Tuning a nanobody against a bacterial DUF5655 domain-containing protein

The surface this nanobody covers is a mostly helical patch near the N-terminus of a bacterial DUF5655 domain-containing protein, together with a methionine from much later in the chain. It is rich in leucine, methionine and proline, with a few polar and acidic side chains among them. All the structures and binding effects described here come from computational prediction, not from laboratory measurement.

The target sequence is: MTADELMFFSPMPDALPLYEILCDRLRAECPDTILKVQQSQITFKARYGFAFVSLRRMKGCPEVFMIVSFSLSHRLESPRIALAVEPYPGRWTHHMIISEMGQIDDELLDWLREAHDFALTK

The starting nanobody is: QWQLVESGGGLVQAGGSLRLSCTASGFPVSRASMGWYRQTAGNEREWVAFITTEGTTAYADSVKGRFTISRDNAKNTVYLQMNSLKPEDTAVYYCAAFSALSPKFGHWGQGTPVTVSS

This is the structural model for those sequences.
Amino acid sequence: MTADELMFFSPMPDALPLYEILCDRLRAECPDTILKVQQSQITFKARYGFAFVSLRRMKGCPEVFMIVSFSLSHRLESPRIALAVEPYPGRWTHHMIISEMGQIDDELLDWLREAHDFALTK
Amino acid sequence: QWQLVESGGGLVQAGGSLRLSCTASGFPVSRASMGWYRQTAGNEREWVAFITTEGTTAYADSVKGRFTISRDNAKNTVYLQMNSLKPEDTAVYYCAAFSALSPKFGHWGQGTPVTVSS
């Protein structure tokens, strides 16, 4: 974990363990992933950005959370998706609220792996 | 039982120095991201400094160049060296630990008060 990642979480440090677990699992499953810490988000990149983490509060967020977002070529119908938008034809960006360790599960990592693979085909 | 106990606070004149200590019990400080926060009455806690498990440090702009966070794994203790203190550094200082190994997200000490007189 870098100093920039720590500083990104300074407004909500209780969310750091959620981010650490996500980051560790994602790097293990997609080892070519590159991190970019930006002012409003942390972006996970392969060839292109495929996922990002933010602390911007959405409707339904508890006190401690992070938003995990990822892009697929199709729309997921899961109740775990808080918001899905299609900024470009054939690209659906999904936003999830993560507030518990158990929500960082095999299903989420499967979606993130799919997003990673989708980014590689562009 | 994860516990953090801060010490070293007190009254100091502007321009002076203090060293805060945070001794952990129930877990090794080497396995957690450790931080210092401060709080004045009626305000939210303000981040001061972090140190990673790997020893990488980060500081708030208001304290860069004046404050140094460090860790002594043998003593299971984290320090905040505060130099060139200003009246606006007056606050209660809290040590915190954040680790995925804990059933809670973060563990906080009870705080140590620091008063910087002009």
């Amino acid at each position: 974990m870098t100093a920039d990642e720590l500083m990104f979480f300074s407004p909500m440090p209780d969310a750091l363990p959620l981010y650490e677990i996500l980051c560790d699992r994602l790097r293990a499953e997609c080892p070519d992933t590159i991190l970019k810490v930006q002012q409003s988000q942390i972006t996970f990149k392969a060839r292109y950005g495929f996922a990002f983490v933010s602390l911007r509060r959405m409707k339904g967020c508890p006190e401690v959370f992070m938003i995990v977002s990822f892009s697929l070529s199709h729309r997921l119908e899961s109740p775990r998706i808080a918001l899905a938008v299609e900024p470009y034809p054939g690209r659906w960006t999904h936003h999830m609220i993560i507030s518990e360790m158990g929500q960082i599960d095999d299903e989420l990592l499967d979606w993130l792996r799919e997003a990673h693979d989708f980014a590689l085909t562009k | 039982q994860w516990q953090l106990v801060e010490s070293g606070g007190g009254l100091v004149q502007a321009g002076g120095s203090l060293r805060l200590s945070c001794t952990a019990s129930g877990f090794p400080v080497s396995r957690a991201s450790m931080g210092w926060y401060r709080q004045t009455a009626g305000n939210e806690r303000e981040w001061v400094a972090f140190i990673t498990t790997e020893g990488t440090t980060a500081y708030a702009d208001s304290v860069k160049g004046r404050f140094t966070i460090s860790r002594d794994n043998a003593k299971n203790t984290v320090y905040l060296q505060m130099n060139s203190l200003k009246p606006e550094d007056t606050a209660v200082y809290y040590c915190a630990a954040f680790s995925a190994l804990s059933p809670k997200f973060g563990h906080w000490g009870q705080g140590t008060p620091v008063t910087v007189s002009s």

Numbering runs sequentially along each chain and follows no antibody scheme. At the start, the binder's framework residues Tyr37, Trp47 and Trp108 cover target Met7, Ser10 and Pro13. CDR2 lies over the early part of that helical stretch, and CDR3 reaches from target Pro13 to Ile21 and across to Met101. Each mutant is made from the best design so far, which I call the parent, and is compared with it.

The first mutant has tyrosine in place of Phe50 in CDR2 and tryptophan in place of Phe98 in CDR3. The pair is predicted to leave the nanobody a much poorer binder. In the parent, Phe50 rests on target Leu6, Ser10 and Pro13, and Phe98 on Pro13, Asp14 and Pro17. The mutant cannot be placed reliably, and this result alone cannot say which change is responsible.

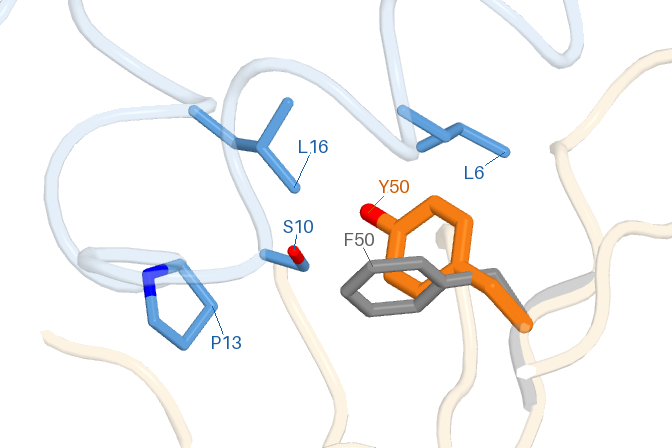
Tyrosine in place of Phe50, laid onto the parent's pose, with the old side chain gray, the new one orange, and target Leu6, Ser10, Pro13 and Leu16 blue. Only one of the repeated predictions is pictured each time, with dashes for its possible hydrogen bonds; the text follows the consensus of the predictions, so the two can differ.

Let's talk about glycine in place of Phe105 in CDR3. It helps predicted binding, and this mutant becomes the parent. The phenylalanine lies against target Leu18 and Met101, whereas glycine only grazes Pro17 and Met101. Elsewhere, binder Ser33 picks up target Leu6, and the backbone of binder Ala100 gains a hydrogen bond to target Glu20. Removing the ring may let the loop settle more comfortably.

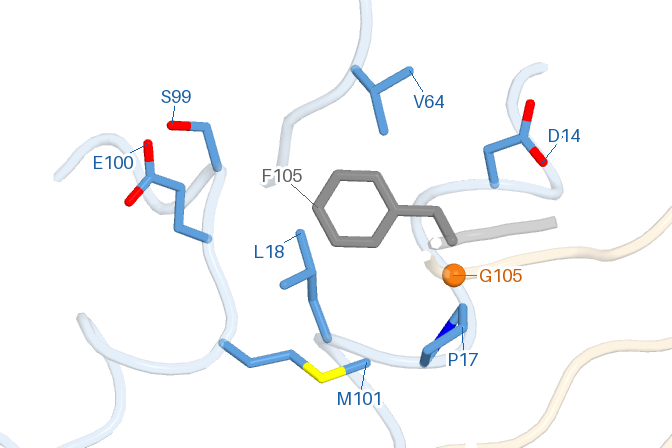
Glycine in place of Phe105, near target Pro17, Leu18 and Met101.

Methionine in place of Phe50 with leucine in place of Thr52, both in CDR2, sharply reduces modelled affinity. Both original residues meet target Leu6, and Phe50 also meets Ser10. No dependable complex emerges, which suggests that hydrophobic character alone is not enough here.

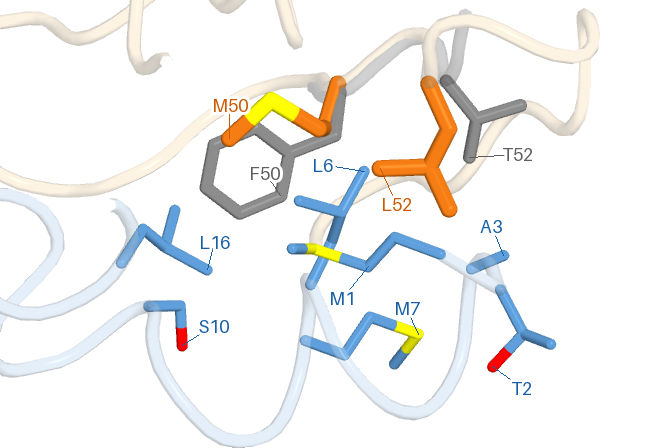
Methionine in place of Phe50 and leucine in place of Thr52, overlaid on the parent's pose by target Leu6, Met7 and Ser10.

Against the parent, glycine in place of Ser102 in CDR3 is predicted to give a far weaker binder. Either residue only brushes target Met101, so the contacts do not explain the loss.

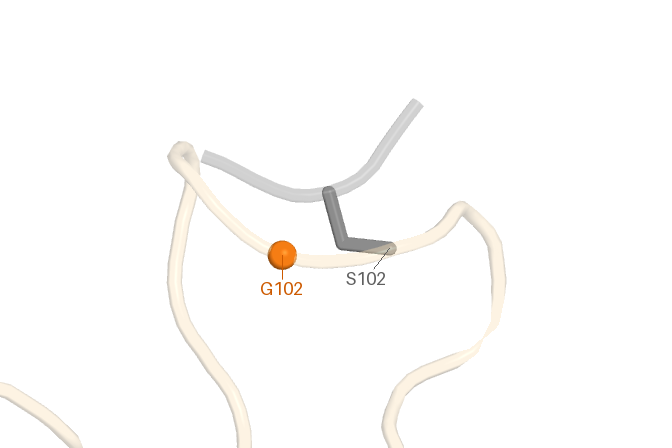
Glycine in place of Ser102, with no target residue close enough to be drawn.

Take phenylalanine in place of Glu54 in CDR2. It badly hurts computed binding. The glutamate only skims target Met1, yet the mutant has no convincing bound arrangement. Perhaps this edge position suits a long polar side chain better than a greasy ring.

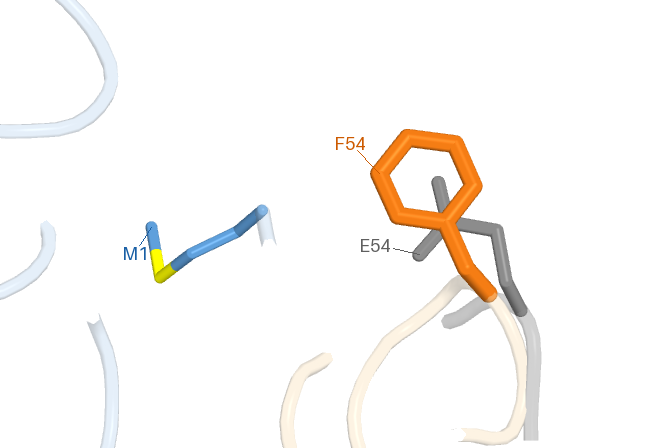
Phenylalanine in place of Glu54, overlaid on the parent's pose beside target Met1.

In CDR3, alanine in place of Gly105 with phenylalanine in place of Gly106 brings a large drop in predicted affinity. The glycines sit lightly by target Asp14, Pro17 and Met101. In the mutant the binder shifts, putting Ala105 on target Ser10 and Phe106 on Leu6 and Met7. Binder Tyr37 and Phe50 lose their hold on target Ser10, and binder Ser33 leaves Leu6. The new contacts apparently do not repay those losses.

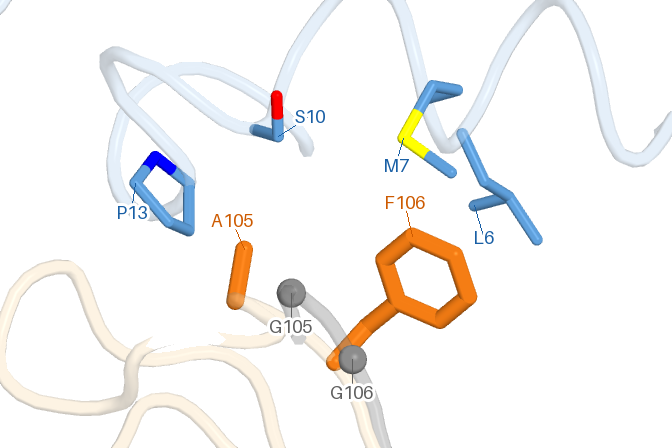
Alanine in place of Gly105 and phenylalanine in place of Gly106, with the parent laid onto the new pose by target Leu6, Met7, Ser10 and Pro13.

Phenylalanine in place of both Pro103 and Gly105 in CDR3 is expected to make a poorer binder. Position 103 stays in marginal contact with target Met101, while Phe105 presses against target Asp14, Leu18 and Val64. More contact at 105 again fails to bring a better result, though the lost proline could also matter.

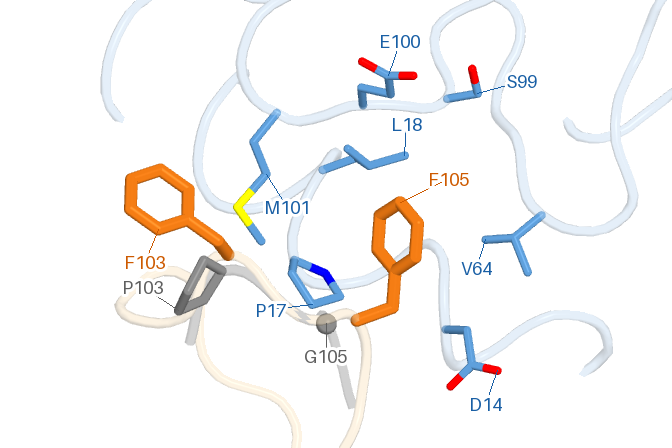
Phenylalanine in place of Pro103 and Gly105, near target Asp14, Leu18, Val64 and Met101.

Consider asparagine in place of Phe98 in CDR3. It does severe harm to predicted binding. The parent's ring covers target Pro13, Asp14 and Leu16, and the mutant finds no trustworthy placement. A small polar amide probably cannot replace that broad surface.

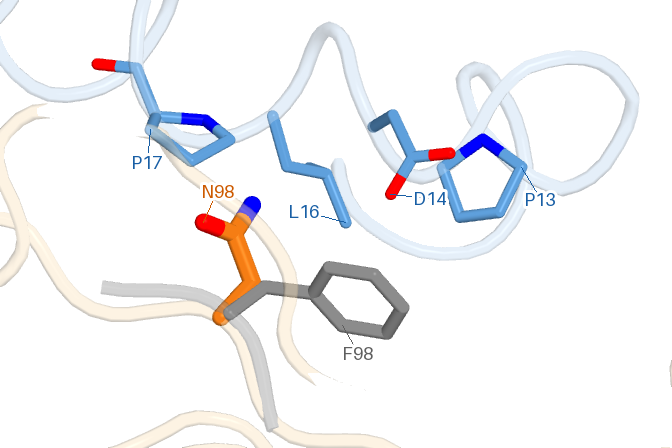
Asparagine in place of Phe98, overlaid on the parent's pose by target Pro13, Asp14, Leu16 and Pro17.

Aspartate in place of Glu54 in CDR2 is modelled as an affinity-reducing change. The charge is kept, but the faint contact with target Met1 no longer holds. Since aspartate is one carbon shorter, reach may count here.

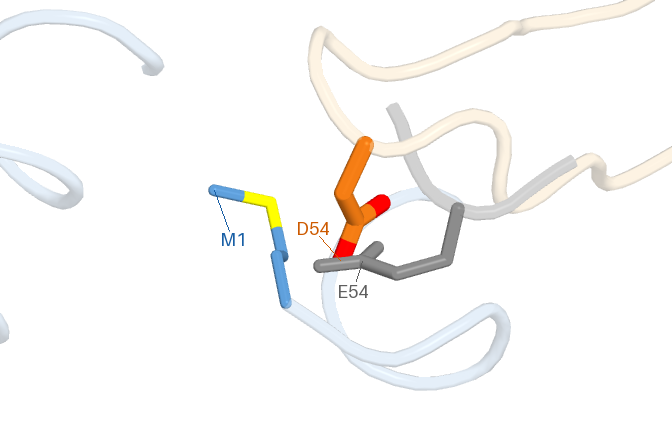
Aspartate in place of Glu54, beside target Met1.

Against the parent, tryptophan in place of Phe98, this time alone, is predicted to give a better binder, and it is carried forward. Phenylalanine lies against target Pro13, Asp14 and Leu16. Tryptophan covers Pro13, Leu16 and Pro17 and adds hydrogen bonds to Asp14 and the Pro13 backbone. A wide ring carrying an NH donor seems well matched to prolines beside an acid. This casts suspicion on the tyrosine in the first mutant, although the parent there is different.

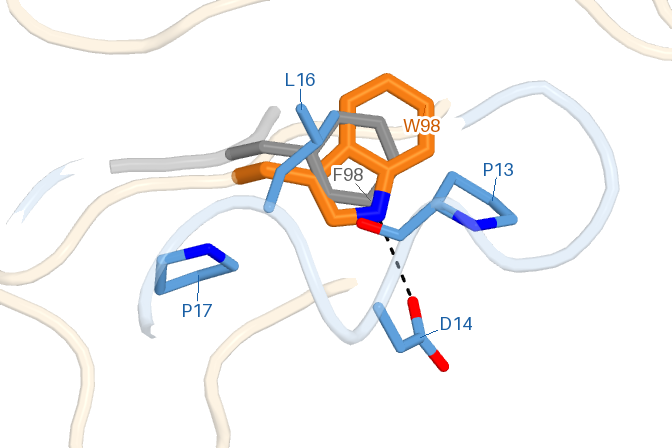
Tryptophan in place of Phe98, by target Pro13, Asp14, Leu16 and Pro17.

Now look at tyrosine in place of Ala58 in CDR2. It greatly weakens modelled binding. The alanine methyl sits against target Met7, and the mutant yields no reliable complex. The spot plausibly calls for something small and nonpolar.

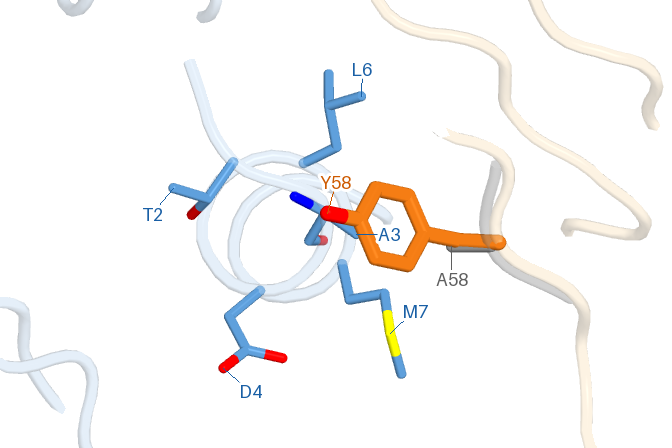
Tyrosine in place of Ala58, overlaid on the parent's pose by target Ala3, Leu6 and Met7.

Leucine in place of Phe50 with methionine in place of Thr57, both in CDR2, cuts predicted affinity steeply. Phe50 rests on target Leu6 and Ser10, while Thr57 hardly reaches Ala3. The mutant's position is uncertain. Losing the ring is the likelier cause, but the two changes are not separated.

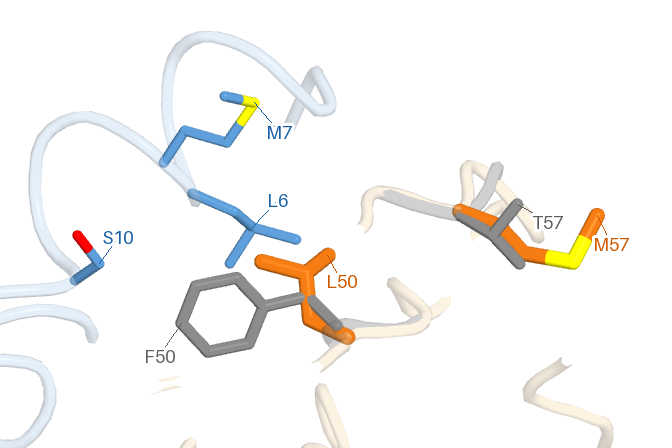
Leucine in place of Phe50 and methionine in place of Thr57, overlaid on the parent's pose by target Leu6, Met7 and Ser10.

Aspartate in place of Phe50 in CDR2, together with arginine in place of Gly106 in CDR3, is predicted to leave a far poorer binder, with no clear way to dock. One change puts a charge where the ring meets target Leu6 and Ser10, and the other adds bulk where glycine just reaches target Asp14. Either could be costly.

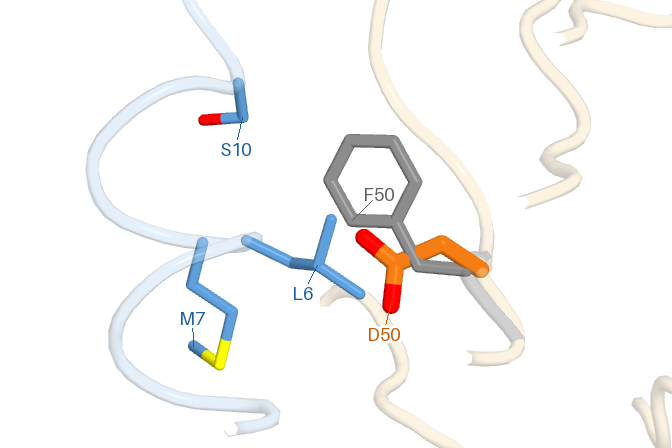
Aspartate in place of Phe50, overlaid on the parent's pose by target Leu6, Met7 and Ser10.

Let's turn to tyrosine in place of Phe50 with leucine in place of Gly105. The combination hurts computed binding heavily. It alters both the CDR2 ring on target Leu6 and Ser10 and the CDR3 glycine next to target Pro17, leaving no credible structure from which to divide the blame.

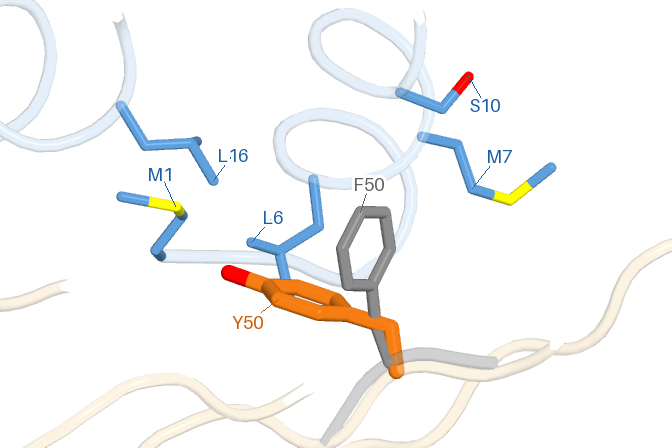
Tyrosine in place of Phe50, overlaid on the parent's pose by target Met1, Leu6, Ser10 and Leu16.

On its own, tyrosine in place of Phe50 is predicted to be a strongly affinity-reducing change. The fit against target Leu6 and Ser10 gives way to an unresolved binding mode. The only difference is a hydroxyl, so I infer a snug, largely nonpolar site with no room or partner for it.

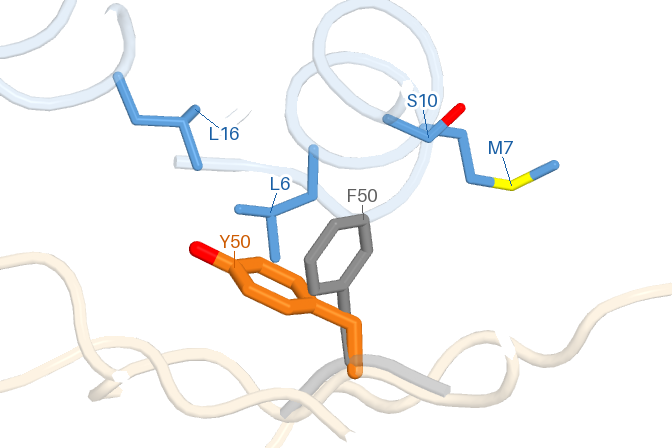
Tyrosine in place of Phe50, overlaid on the parent's pose by target Leu6, Met7, Ser10 and Leu16.

Serine in place of Ala58 in CDR2 is expected to make the nanobody a much weaker binder. Alanine contacts target Met7, while the serine mutant cannot be positioned with confidence. Serine is small, so bulk cannot explain both it and tyrosine, and polarity is probably unwelcome too.

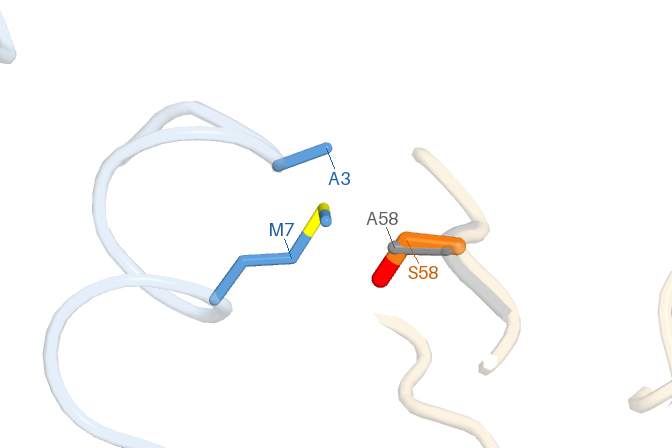
Serine in place of Ala58, overlaid on the parent's pose by target Ala3 and Met7.

Take isoleucine in place of Ser33 in CDR1 with alanine in place of Thr52 in CDR2. Together they help predicted binding, and both join the parent. Serine only brushes target Leu6, but isoleucine nestles against Met1, Leu6 and Leu16, and Ala52 keeps the threonine's contact with Leu6. Binder Phe50 gains target Pro13 and Leu16, and binder Glu54 gains a hydrogen bond to the Met1 backbone. In exchange, binder Ala58 leaves target Met7, and binder Trp98 gives up Leu16 and its bond to the Pro13 backbone. Fuller cover of the hydrophobic patch is a reasonable explanation, but the credit belongs to the pair.

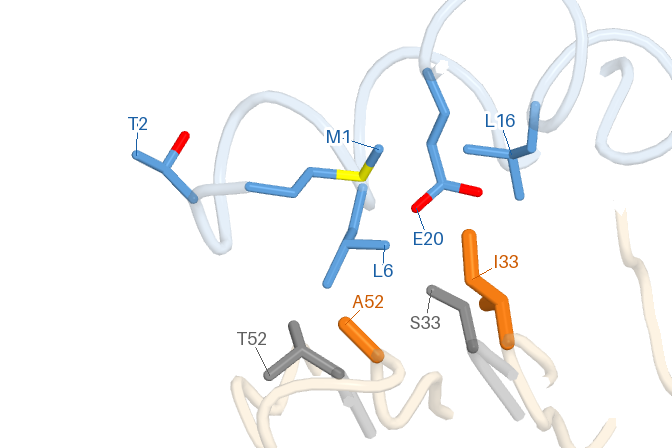
Isoleucine in place of Ser33 and alanine in place of Thr52, by target Met1, Leu6 and Leu16.

Tyrosine in place of Trp98 in CDR3 lowers modelled affinity. It still lies against target Pro13, Asp14 and Pro17, but the hydrogen bond to Asp14 is gone. That suggests tryptophan offers a well-placed donor as well as an aromatic face.

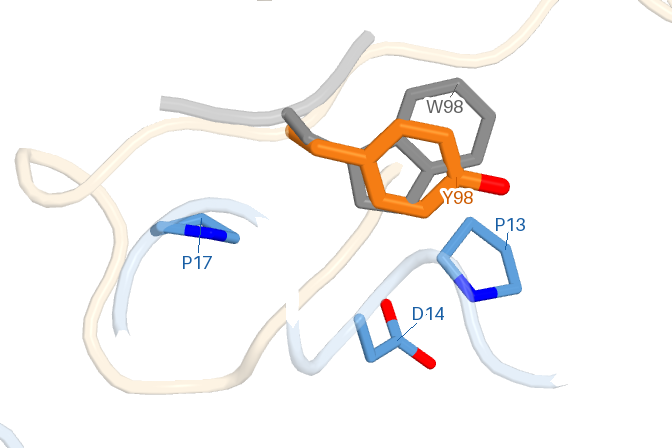
Tyrosine in place of Trp98, by target Pro13, Asp14 and Pro17.

The best design overall has isoleucine in place of Ser33, alanine in place of Thr52, tryptophan in place of Phe98 and glycine in place of Phe105. It is predicted to bind far better than the start, and its interface is modelled with confidence.

Its sequence is: QWQLVESGGGLVQAGGSLRLSCTASGFPVSRAIMGWYRQTAGNEREWVAFIATEGTTAYADSVKGRFTISRDNAKNTVYLQMNSLKPEDTAVYYCAAWSALSPKGGHWGQGTPVTVSS

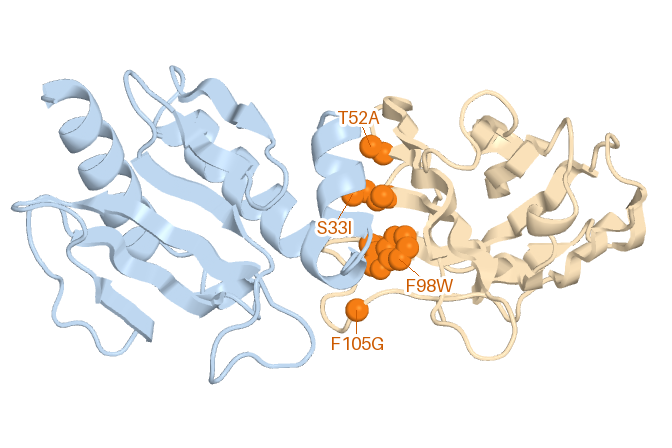
The whole final complex, with the target pale blue, the binder pale orange and the side chains that differ from the start as orange spheres.

The predictions favor close hydrophobic cover of target Leu6, Pro13 and Leu16, supplied by phenylalanine at binder position 50 and by isoleucine at 33 paired with alanine at 52. At 98 they favor tryptophan, which spans target Pro13 and Pro17 and hydrogen-bonds to Asp14. Around this core, binder Tyr37 and Trp47 hold the region of target Ser10, and binder Glu54 and Thr56 bond to the backbone of target Met1, though of these four only Glu54 is varied here.

They also favor keeping the binder's alanine at 58, serine at 102 and glycine at 105. Glycine at 106, whose backbone bonds to target Asp14, looks worth keeping too, although it is only replaced in double mutants. What they disfavor is replacing Phe50, even with tyrosine, adding bulk or polarity at 58, shortening Glu54 or making it aromatic, putting a small polar residue at 98, and loading positions 105 and 106 with large side chains.